# Designing a nanobody against a Rap1a domain protein

The target is a Rap1a immunity protein domain-containing protein from Gammaproteobacteria.

Target sequence: MKSMAGILALLLTTSLFTTSARSRDMDDQYAVFGVGAENCAAYLVARDHGGTAERWYHHWLAGFMTAVNNAAAGTYNILGDKRMADALDWLEGYCAANPNENFTSAVADLVTILYEERKNIAPGKQGGWNKLKSQPTPEP

Starting nanobody, numbered sequentially along the chain: QVQLQESGGGLVQAGGSLRLSCAASGSITDDDIMGWYRQAPGKQREFVAISYKGHTYYAGSVKGRFTISRDNAKNTVYLQMNSLEPEDTAVYYCNVSNDDGSYWGQGTQVTVSA

A model of the two together, with the target as the first chain:
């Protein structure tokens, strides 16, 4: 008689919700906005020119790194003890060696290198920055 | 495949000038990244200059002394080197980079004597 059909239906529903975490789409791609889509040669030209052209890359980089700080596990400041100027200098050297690479790709490589020495706790936790988690103060 | 051939290297006294040429086997356009790099004995290859979309960029050590230029009609890029110093002694390489890849010449020796 009918006693075994109800058990089989309960076992099939738990296996359909196992997914791997991915940082990109199913084909390992992602959209890039703004000057991040330019090649490294464009960054070098902008850096040499200075002014507004260079500031677009600086701000794009700062936005990218802020997103890394917000989204990457165990990360407060991806720069660690380094300054933004040090990151810009590193990218200049990288881009001189790799002028046809996308600027985003250069920044992603930099972030990979920086991750090992990042800061994972707000500075001055005992001395003044204890509230940075909820309301961070922008750096100049 | 783009083939590149450098020429114009040689021996020159400090304070002197040289003009390097790099002839490409295929058509080049302003969208191609054209560059000069150099390698001194026992050192890594270092950047000298690039030309891209009508713009130029120079290493700090050569800025004001070296000038990159290109003649797309001749498929040629040039490096004018003025006020040469012994520290400029190296093998100079031409590079072309585009969507298809990055291509290098065989190099030309530049020697600057004191």

All structures and binding outcomes here are computed predictions, not measurements.

## Design 1: I50V/S97I

Carrying I50V/S97I, the binder is predicted to bind more weakly than the starting nanobody, our first reference. Position 50 in CDR2 loses a methyl group, while position 97 in CDR3 trades a small polar side chain for a branched hydrophobic one. Neither binder docks convincingly, so contacts cannot explain the loss. Both changes are dropped.

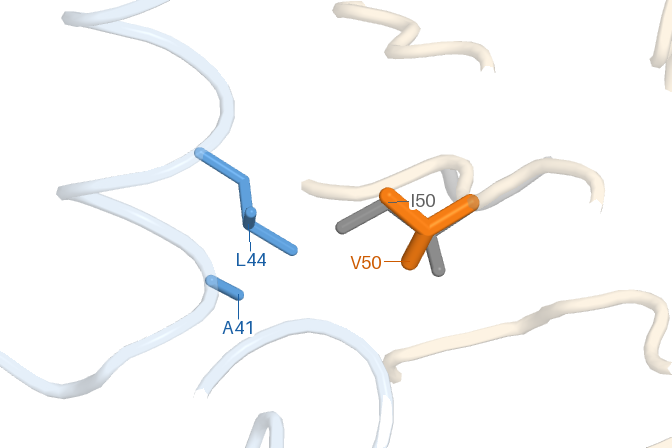
I50V near target Ala41 and Leu44, with the old side chain in gray, the new one in orange and target residues in blue. Here and below, any dashes link polar atoms that lie close in one sampled model; only those that persist from model to model count as bonds in the text.

## Design 2: D99G

The change is D99G, and the computed verdict is roughly neutral for binding. Glycine removes a negative charge from CDR3 and allows its backbone more freedom. The new Gly99 only grazes target Asn100, and the reference keeps its aspartate.

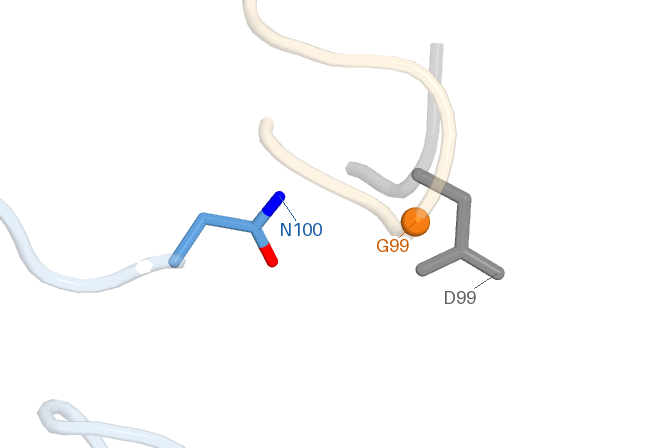
D99G, with target Asn100.

## Design 3: I33V/Y52Q

Set against the reference, I33V/Y52Q is inferior in predicted binding. It shortens a hydrophobic side chain in CDR1 and replaces an aromatic ring in CDR2 with a flexible amide. The binder's placement is uncertain before and after, so I cannot point to a lost contact. Neither change is kept.

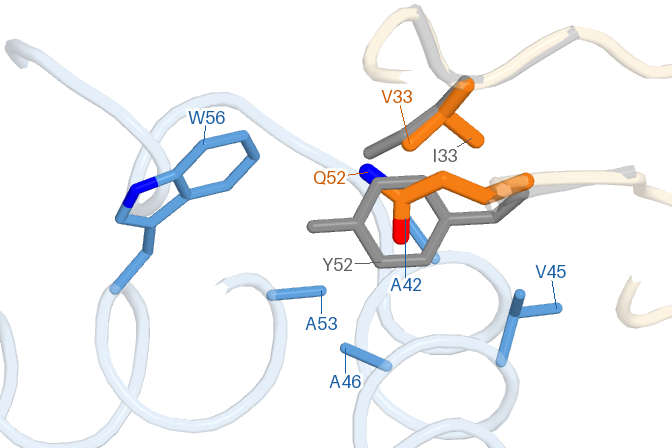
I33V/Y52Q near target Ala42, Val45, Ala46, Ala53 and Trp56, with the old binder superposed on the new pose.

## Design 4: Y52G/N98D

With Y52G/N98D, the modelled interaction is weaker than that of the reference. CDR2 loses the tyrosine side chain altogether, and CDR3 gains a negative charge with little difference in shape. There is no reliable docking to show which matters, and the reference stands.

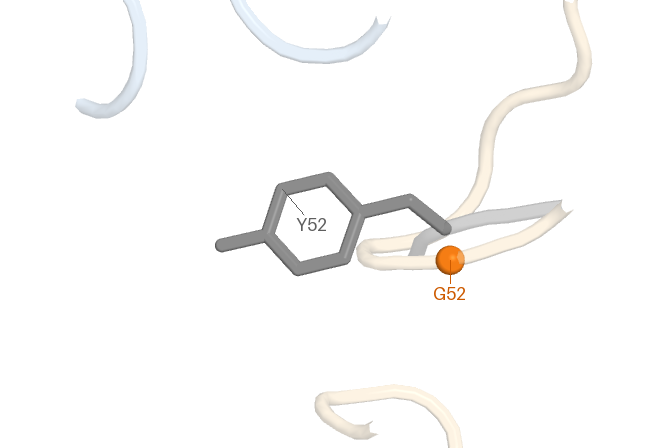
Y52G, with the old binder superposed on the new pose and no target residue near enough to draw.

## Design 5: I33S/I50L/H55L

For I33S/I50L/H55L, the predicted effect on binding is destabilizing. Position 33 in CDR1 becomes small and polar, while in CDR2 leucines replace both a beta-branched side chain and an imidazole. The complex remains too poorly defined to interpret, and all three changes are discarded.

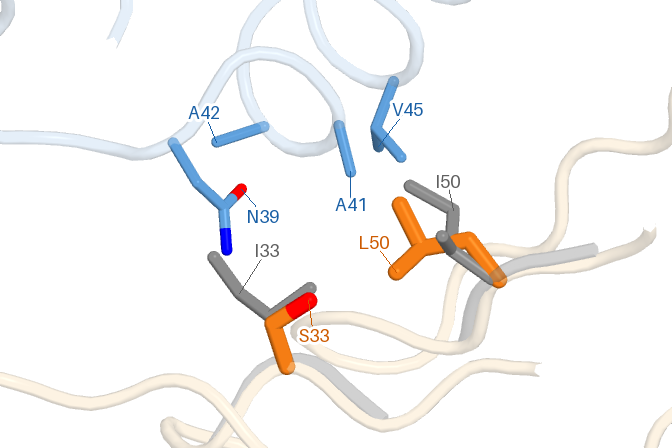
I33S/I50L near target Asn39, Ala41, Ala42 and Val45, with the old binder overlaid on the new pose.

## Design 6: Y52N/D99E

The Y52N/D99E design falls short of the reference in computed binding. A short amide replaces the CDR2 ring, and the CDR3 acid grows by one methylene. The binder still finds no settled position, leaving the cause open. The reference is unchanged.

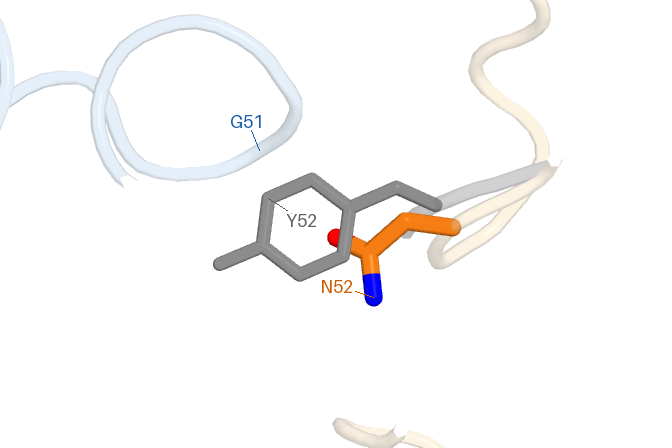
Y52N near target Gly51, with the old binder overlaid on the new pose.

## Design 7: Y52Q/Y57I

Carrying Y52Q/Y57I, the binder is expected to hold the target less well than the reference does. Two CDR2 tyrosines go at once, one for a polar side chain and one for an aliphatic one. Without a dependable pose I cannot separate their effects, and neither goes forward.

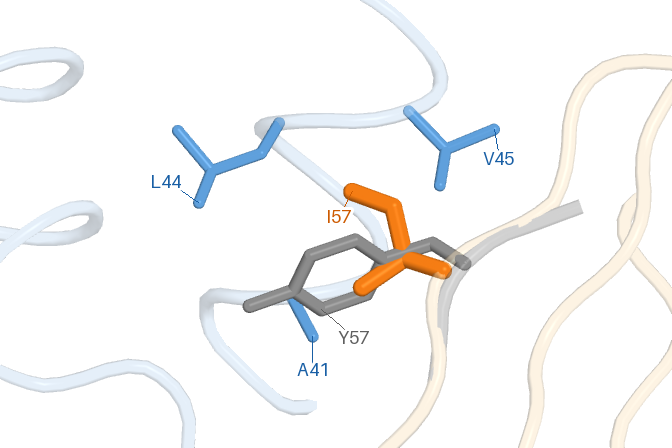
Y57I near target Ala41, Leu44 and Val45, with the old binder superposed on the new pose.

## Design 8: I50V/Y52V/Y57V

The changes are I50V/Y52V/Y57V, and the modelled verdict is destabilizing for binding. All three CDR2 positions shrink to valine, which is hydrophobic but has less reach and no hydroxyl. The docking is again too uncertain to supply a reason, and the starting nanobody remains the reference.

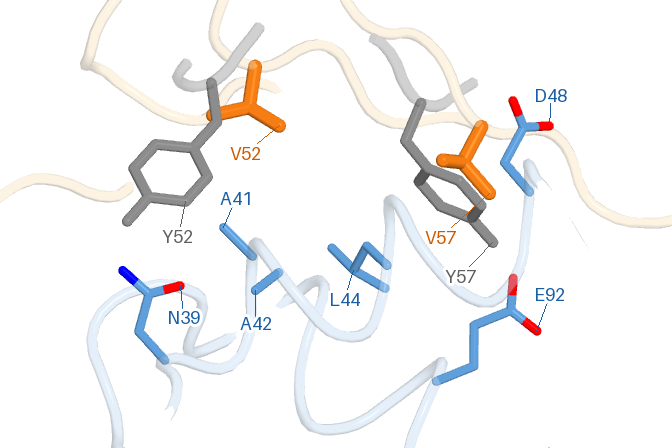
Y52V/Y57V, with target Asn39, Ala41, Ala42, Leu44, Asp48 and Glu92.

## Design 9: I33L/Y52R/T56N

Compared with the reference, I33L/Y52R/T56N has poorer predicted binding. The branch point moves at position 33 in CDR1, and CDR2 takes a long cation at 52 and an amide at 56. No trustworthy contacts emerge to account for the result, and the changes are dropped.

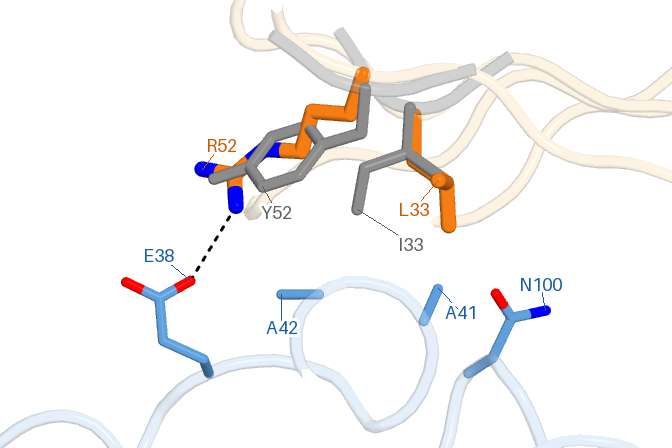
I33L/Y52R near target Glu38, Ala41, Ala42 and Asn100, with the old binder overlaid on the new pose.

## Design 10: D100K/S102T

With D100K/S102T, the binder forms a stronger predicted interaction and becomes the new reference. It now adopts a defined pose, with its Ile33, Tyr52, His55 and Tyr57 against the target. Yet neither Lys100 nor Thr102, both in CDR3, makes a consistent target contact, so their contacts do not explain the gain. The charge reversal or threonine's extra methyl may act indirectly, through overall electrostatics or the shape of the loop.

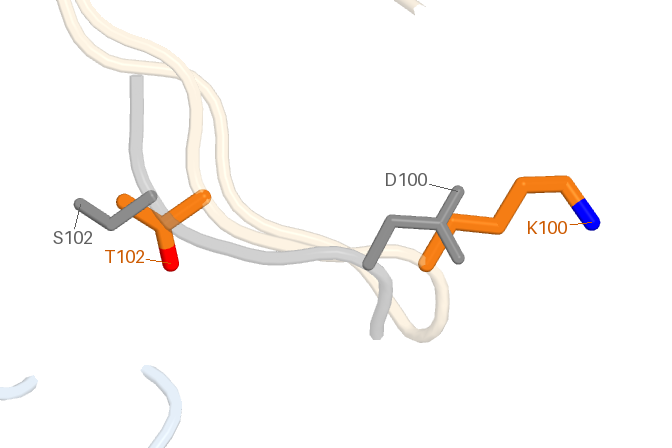
D100K/S102T, with no target residue near enough to draw.

## Design 11: I33V/Y52L/Y57G

For I33V/Y52L/Y57G, the computed verdict is strongly destabilizing for binding. In the reference, binder Ile33 rests against target Ala41, Pro99 and Asn100. Binder Tyr52 lies over target Asn39, Ala41 and Ala42 and hydrogen-bonds to that asparagine. Binder Tyr57 meets target Leu44, Asp48 and Glu92, with a hydrogen bond to the glutamate.

With all three trimmed, the defined pose disappears. Probably too much packing surface goes at once, though the positions need not contribute equally. The reference stays.

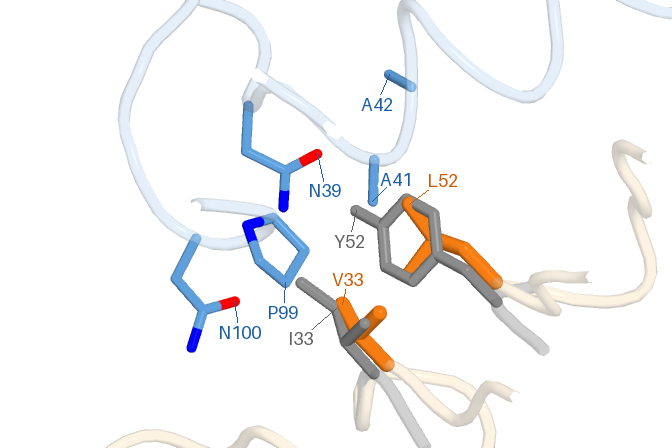
I33V/Y52L, with target Asn39, Ala41, Ala42, Pro99 and Asn100.

## Design 12: Y52R/H55L

Set against the reference, Y52R/H55L is far inferior in predicted binding. The binder no longer docks reliably, putting in doubt both the Tyr52 site around target Asn39 and the contact that its His55 makes with target Val45. I suspect that a flexible, charged arginine is a poor substitute for a flat ring over the target's alanines, but the leucine may also contribute. Neither is kept.

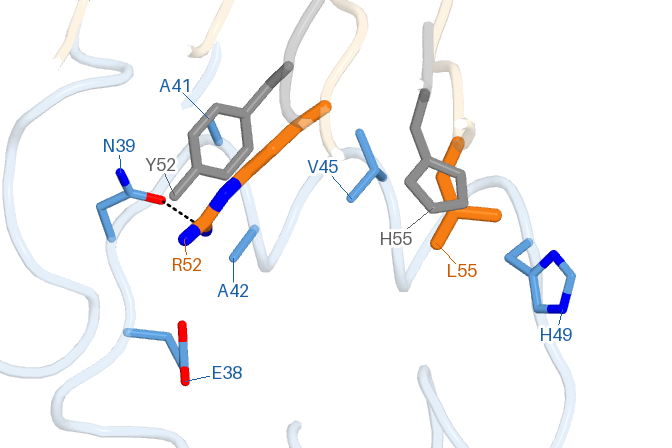
Y52R/H55L, with target Glu38, Asn39, Ala41, Ala42, Val45 and His49.

## Design 13: I33P/H55Q/Y57V

Carrying I33P/H55Q/Y57V, the binder has a weaker modelled interaction than the reference. The original side chains reach target Ala41, Val45 and Leu44 respectively, among other residues, and after the changes the pose is uncertain. Proline restricts the backbone and may distort CDR1, although this design does not isolate it. Retaining binder Tyr52 is evidently not enough to hold the pose, and the reference stands.

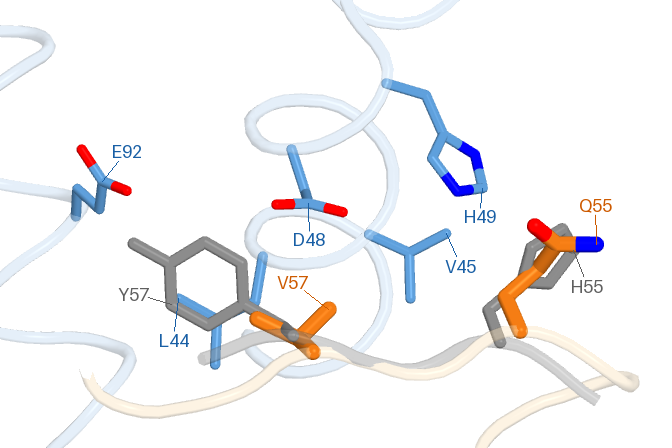
H55Q/Y57V, with target Leu44, Val45, Asp48, His49 and Glu92.

## Design 14: H55N/K100D/T102S

The changes are H55N/K100D/T102S, and the predicted effect on binding is about neutral. Binder Asn55 preserves the histidine's contact with target Val45 and adds a hydrogen bond to target His49. Binder positions 100 and 102 have no lasting contact in either form.

Since the CDR3 changes undo design 10, this is simply the starting nanobody with H55N. Lys100 and Thr102 are therefore not essential for docking, and the new hydrogen bond may compensate for their removal. With no net gain, the reference retains His55, Lys100 and Thr102.

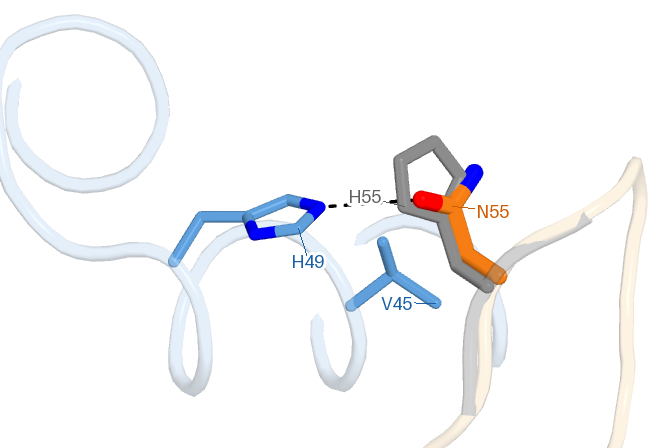
H55N, with target Val45 and His49.

## Design 15: Y57A

Against the reference, Y57A is far superior in computed binding. This CDR2 position gives up target Glu92, hydrogen bond included, but the alanine still touches target Leu44 and Asp48 and now reaches Val45. Nearby, the backbone of binder Thr56 gains a hydrogen bond to target His49. Lys63, in the binder's framework, comes against target Asp48 and hydrogen-bonds to its backbone.

Here a single change earns the credit. My reading is that the tyrosine holds this edge of the binder away from the target helix, whereas a methyl group lets it settle closer. Isoleucine, valine and glycine are also smaller than tyrosine, but they appear only alongside changes at 33 or 52, which could mask any benefit. Y57A joins the reference.

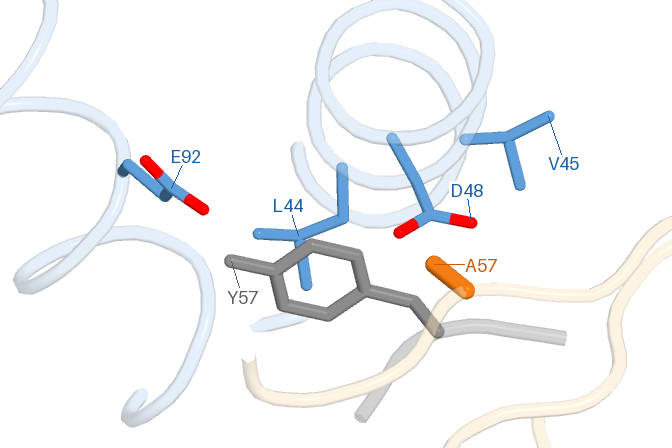
Y57A, with target Leu44, Val45, Asp48 and Glu92.

## Design 16: A57S/Y58L/K100D

With A57S/Y58L/K100D, the predicted interaction is weaker than that of the reference. Binder Ser57 keeps the alanine's packing and adds a hydrogen bond to the backbone of target Leu44. Next to it in CDR2, Leu58 makes a backbone hydrogen bond to target Asp48, which Tyr58 only brushes. Binder position 100 still has no stable partner.

However, the contacts that binder Thr56 and Lys63 gain in design 15 are lost. The CDR2 changes may shift how this edge sits on the helix, and the charge reversal may cost something too. New hydrogen bonds do not guarantee a net gain, and none of these changes is kept.

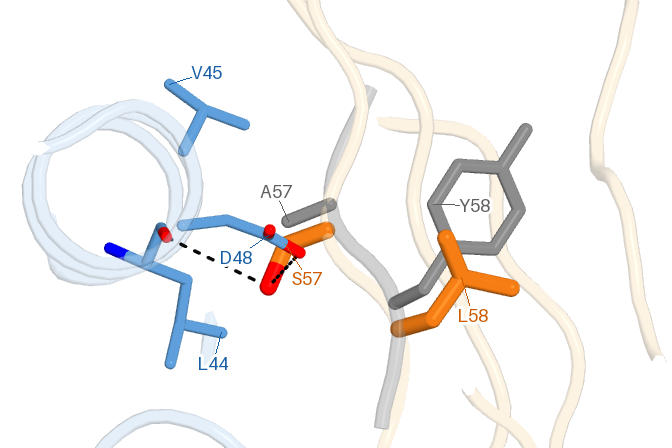
A57S/Y58L, with target Leu44, Val45 and Asp48.

## Design 17: I50E/Y52F/S97Q

For I50E/Y52F/S97Q, the modelled verdict is severely destabilizing for binding. In the reference, binder Ile50 sits against target Ala41 and Leu44, binder Tyr52 hydrogen-bonds to target Asn39, and binder Ser97 touches target Asn100. The new design has no well-defined pose.

Each change is a plausible culprit: glutamate brings a charge to a hydrophobic patch, phenylalanine lacks the hydrogen-bonding hydroxyl, and glutamine needs more room than serine. The reference is unchanged.

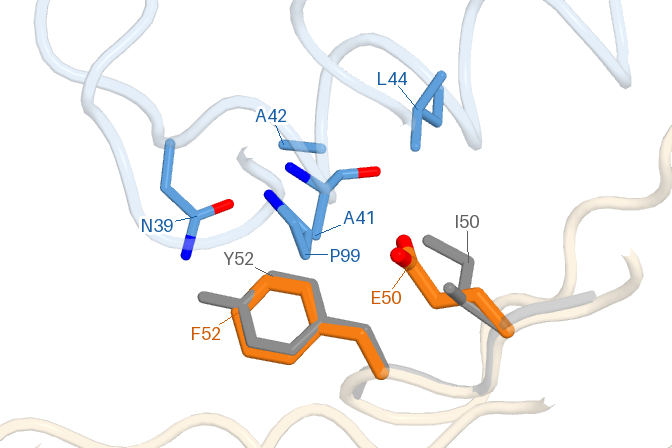
I50E/Y52F near target Asn39, Ala41, Ala42, Leu44 and Pro99, with the variant superposed on the earlier design's pose.

## Design 18: K53Q/H55G/S97G

Set against the reference, K53Q/H55G/S97G is superior in predicted binding. Position 53 in CDR2 makes no persistent contact as either lysine or glutamine. Binder Gly55 and Gly97 only skim target Val45 and Asn100 respectively, where histidine and serine make fuller contact.

The backbone of binder Tyr58 now hydrogen-bonds to target Asp48, and that of binder Gly101 to target Asn100. In exchange, the binder loses the Thr56 hydrogen bond to target His49, the Ala57 contact with target Val45 and the packing of Lys63 against target Asp48. The glycines may give the loops room to bring their main chain to the target, but no change can be credited alone. All three are kept.

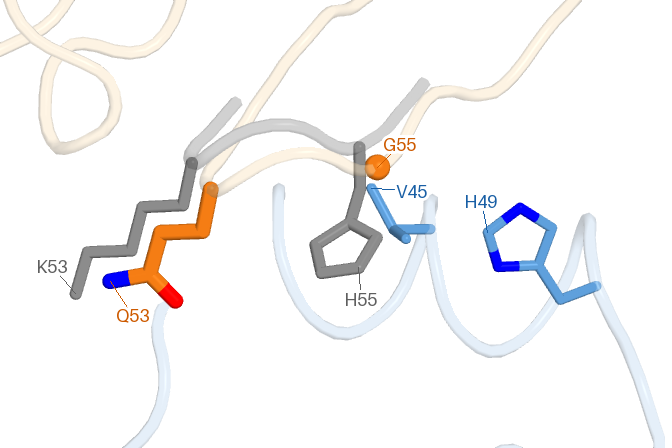
K53Q/H55G, with target Val45 and His49.

## The final design

Design 18 is the best overall, carrying K53Q/H55G/Y57A/S97G/D100K/S102T. Its predicted binding is far better than that of the starting nanobody, although the modelled interface is only moderately confident.

Final sequence: QVQLQESGGGLVQAGGSLRLSCAASGSITDDDIMGWYRQAPGKQREFVAISYQGGTAYAGSVKGRFTISRDNAKNTVYLQMNSLEPEDTAVYYCNVGNDKGTYWGQGTQVTVSA

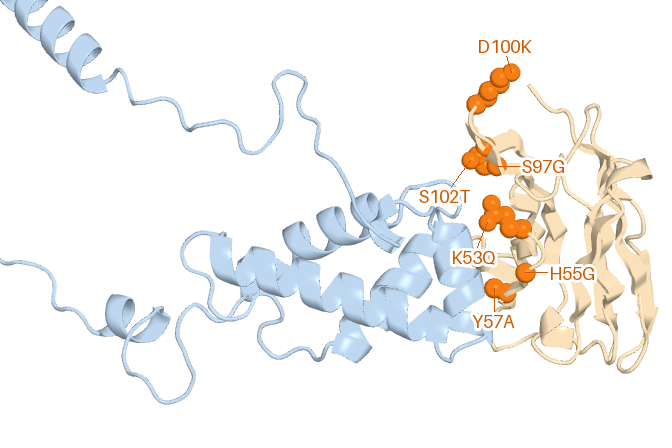
The whole final complex, with the target in pale blue, the binder in pale orange and side chains that differ from the start as orange spheres.

## What this target wants from a binder

The predictions favor a hydrophobic center around target Ala41. Binder Ile33 and Ile50 both meet it and target Pro99, with Ile50 also reaching target Leu44. Binder Tyr52 covers target Ala41 and Ala42 and hydrogen-bonds to target Asn39. Every design replacing one of these three fares worse, always with other changes present, so isoleucines at 33 and 50 and tyrosine at 52 are the best-supported choices.

Around that center, the models favor small binder side chains: alanine at 57 most clearly, and glycines at 55 and 97 as part of a combination. Polar contacts secure the edges. Target Asp48 takes a hydrogen bond from the backbone of binder Tyr58, plus a salt bridge and a hydrogen bond from binder Lys63. Target Asn100 bonds to the backbone of binder Asn98 and Gly101. In the binder's framework, Phe47 leans on target Ala96 and Tyr37 hydrogen-bonds to that residue's backbone.

The predictions argue against charge at binder positions 50 and 52, a bulky ring at 57, and trimming several central side chains together. They favor keeping the hydrophobic center intact while leaving the surrounding backbone room to approach the target.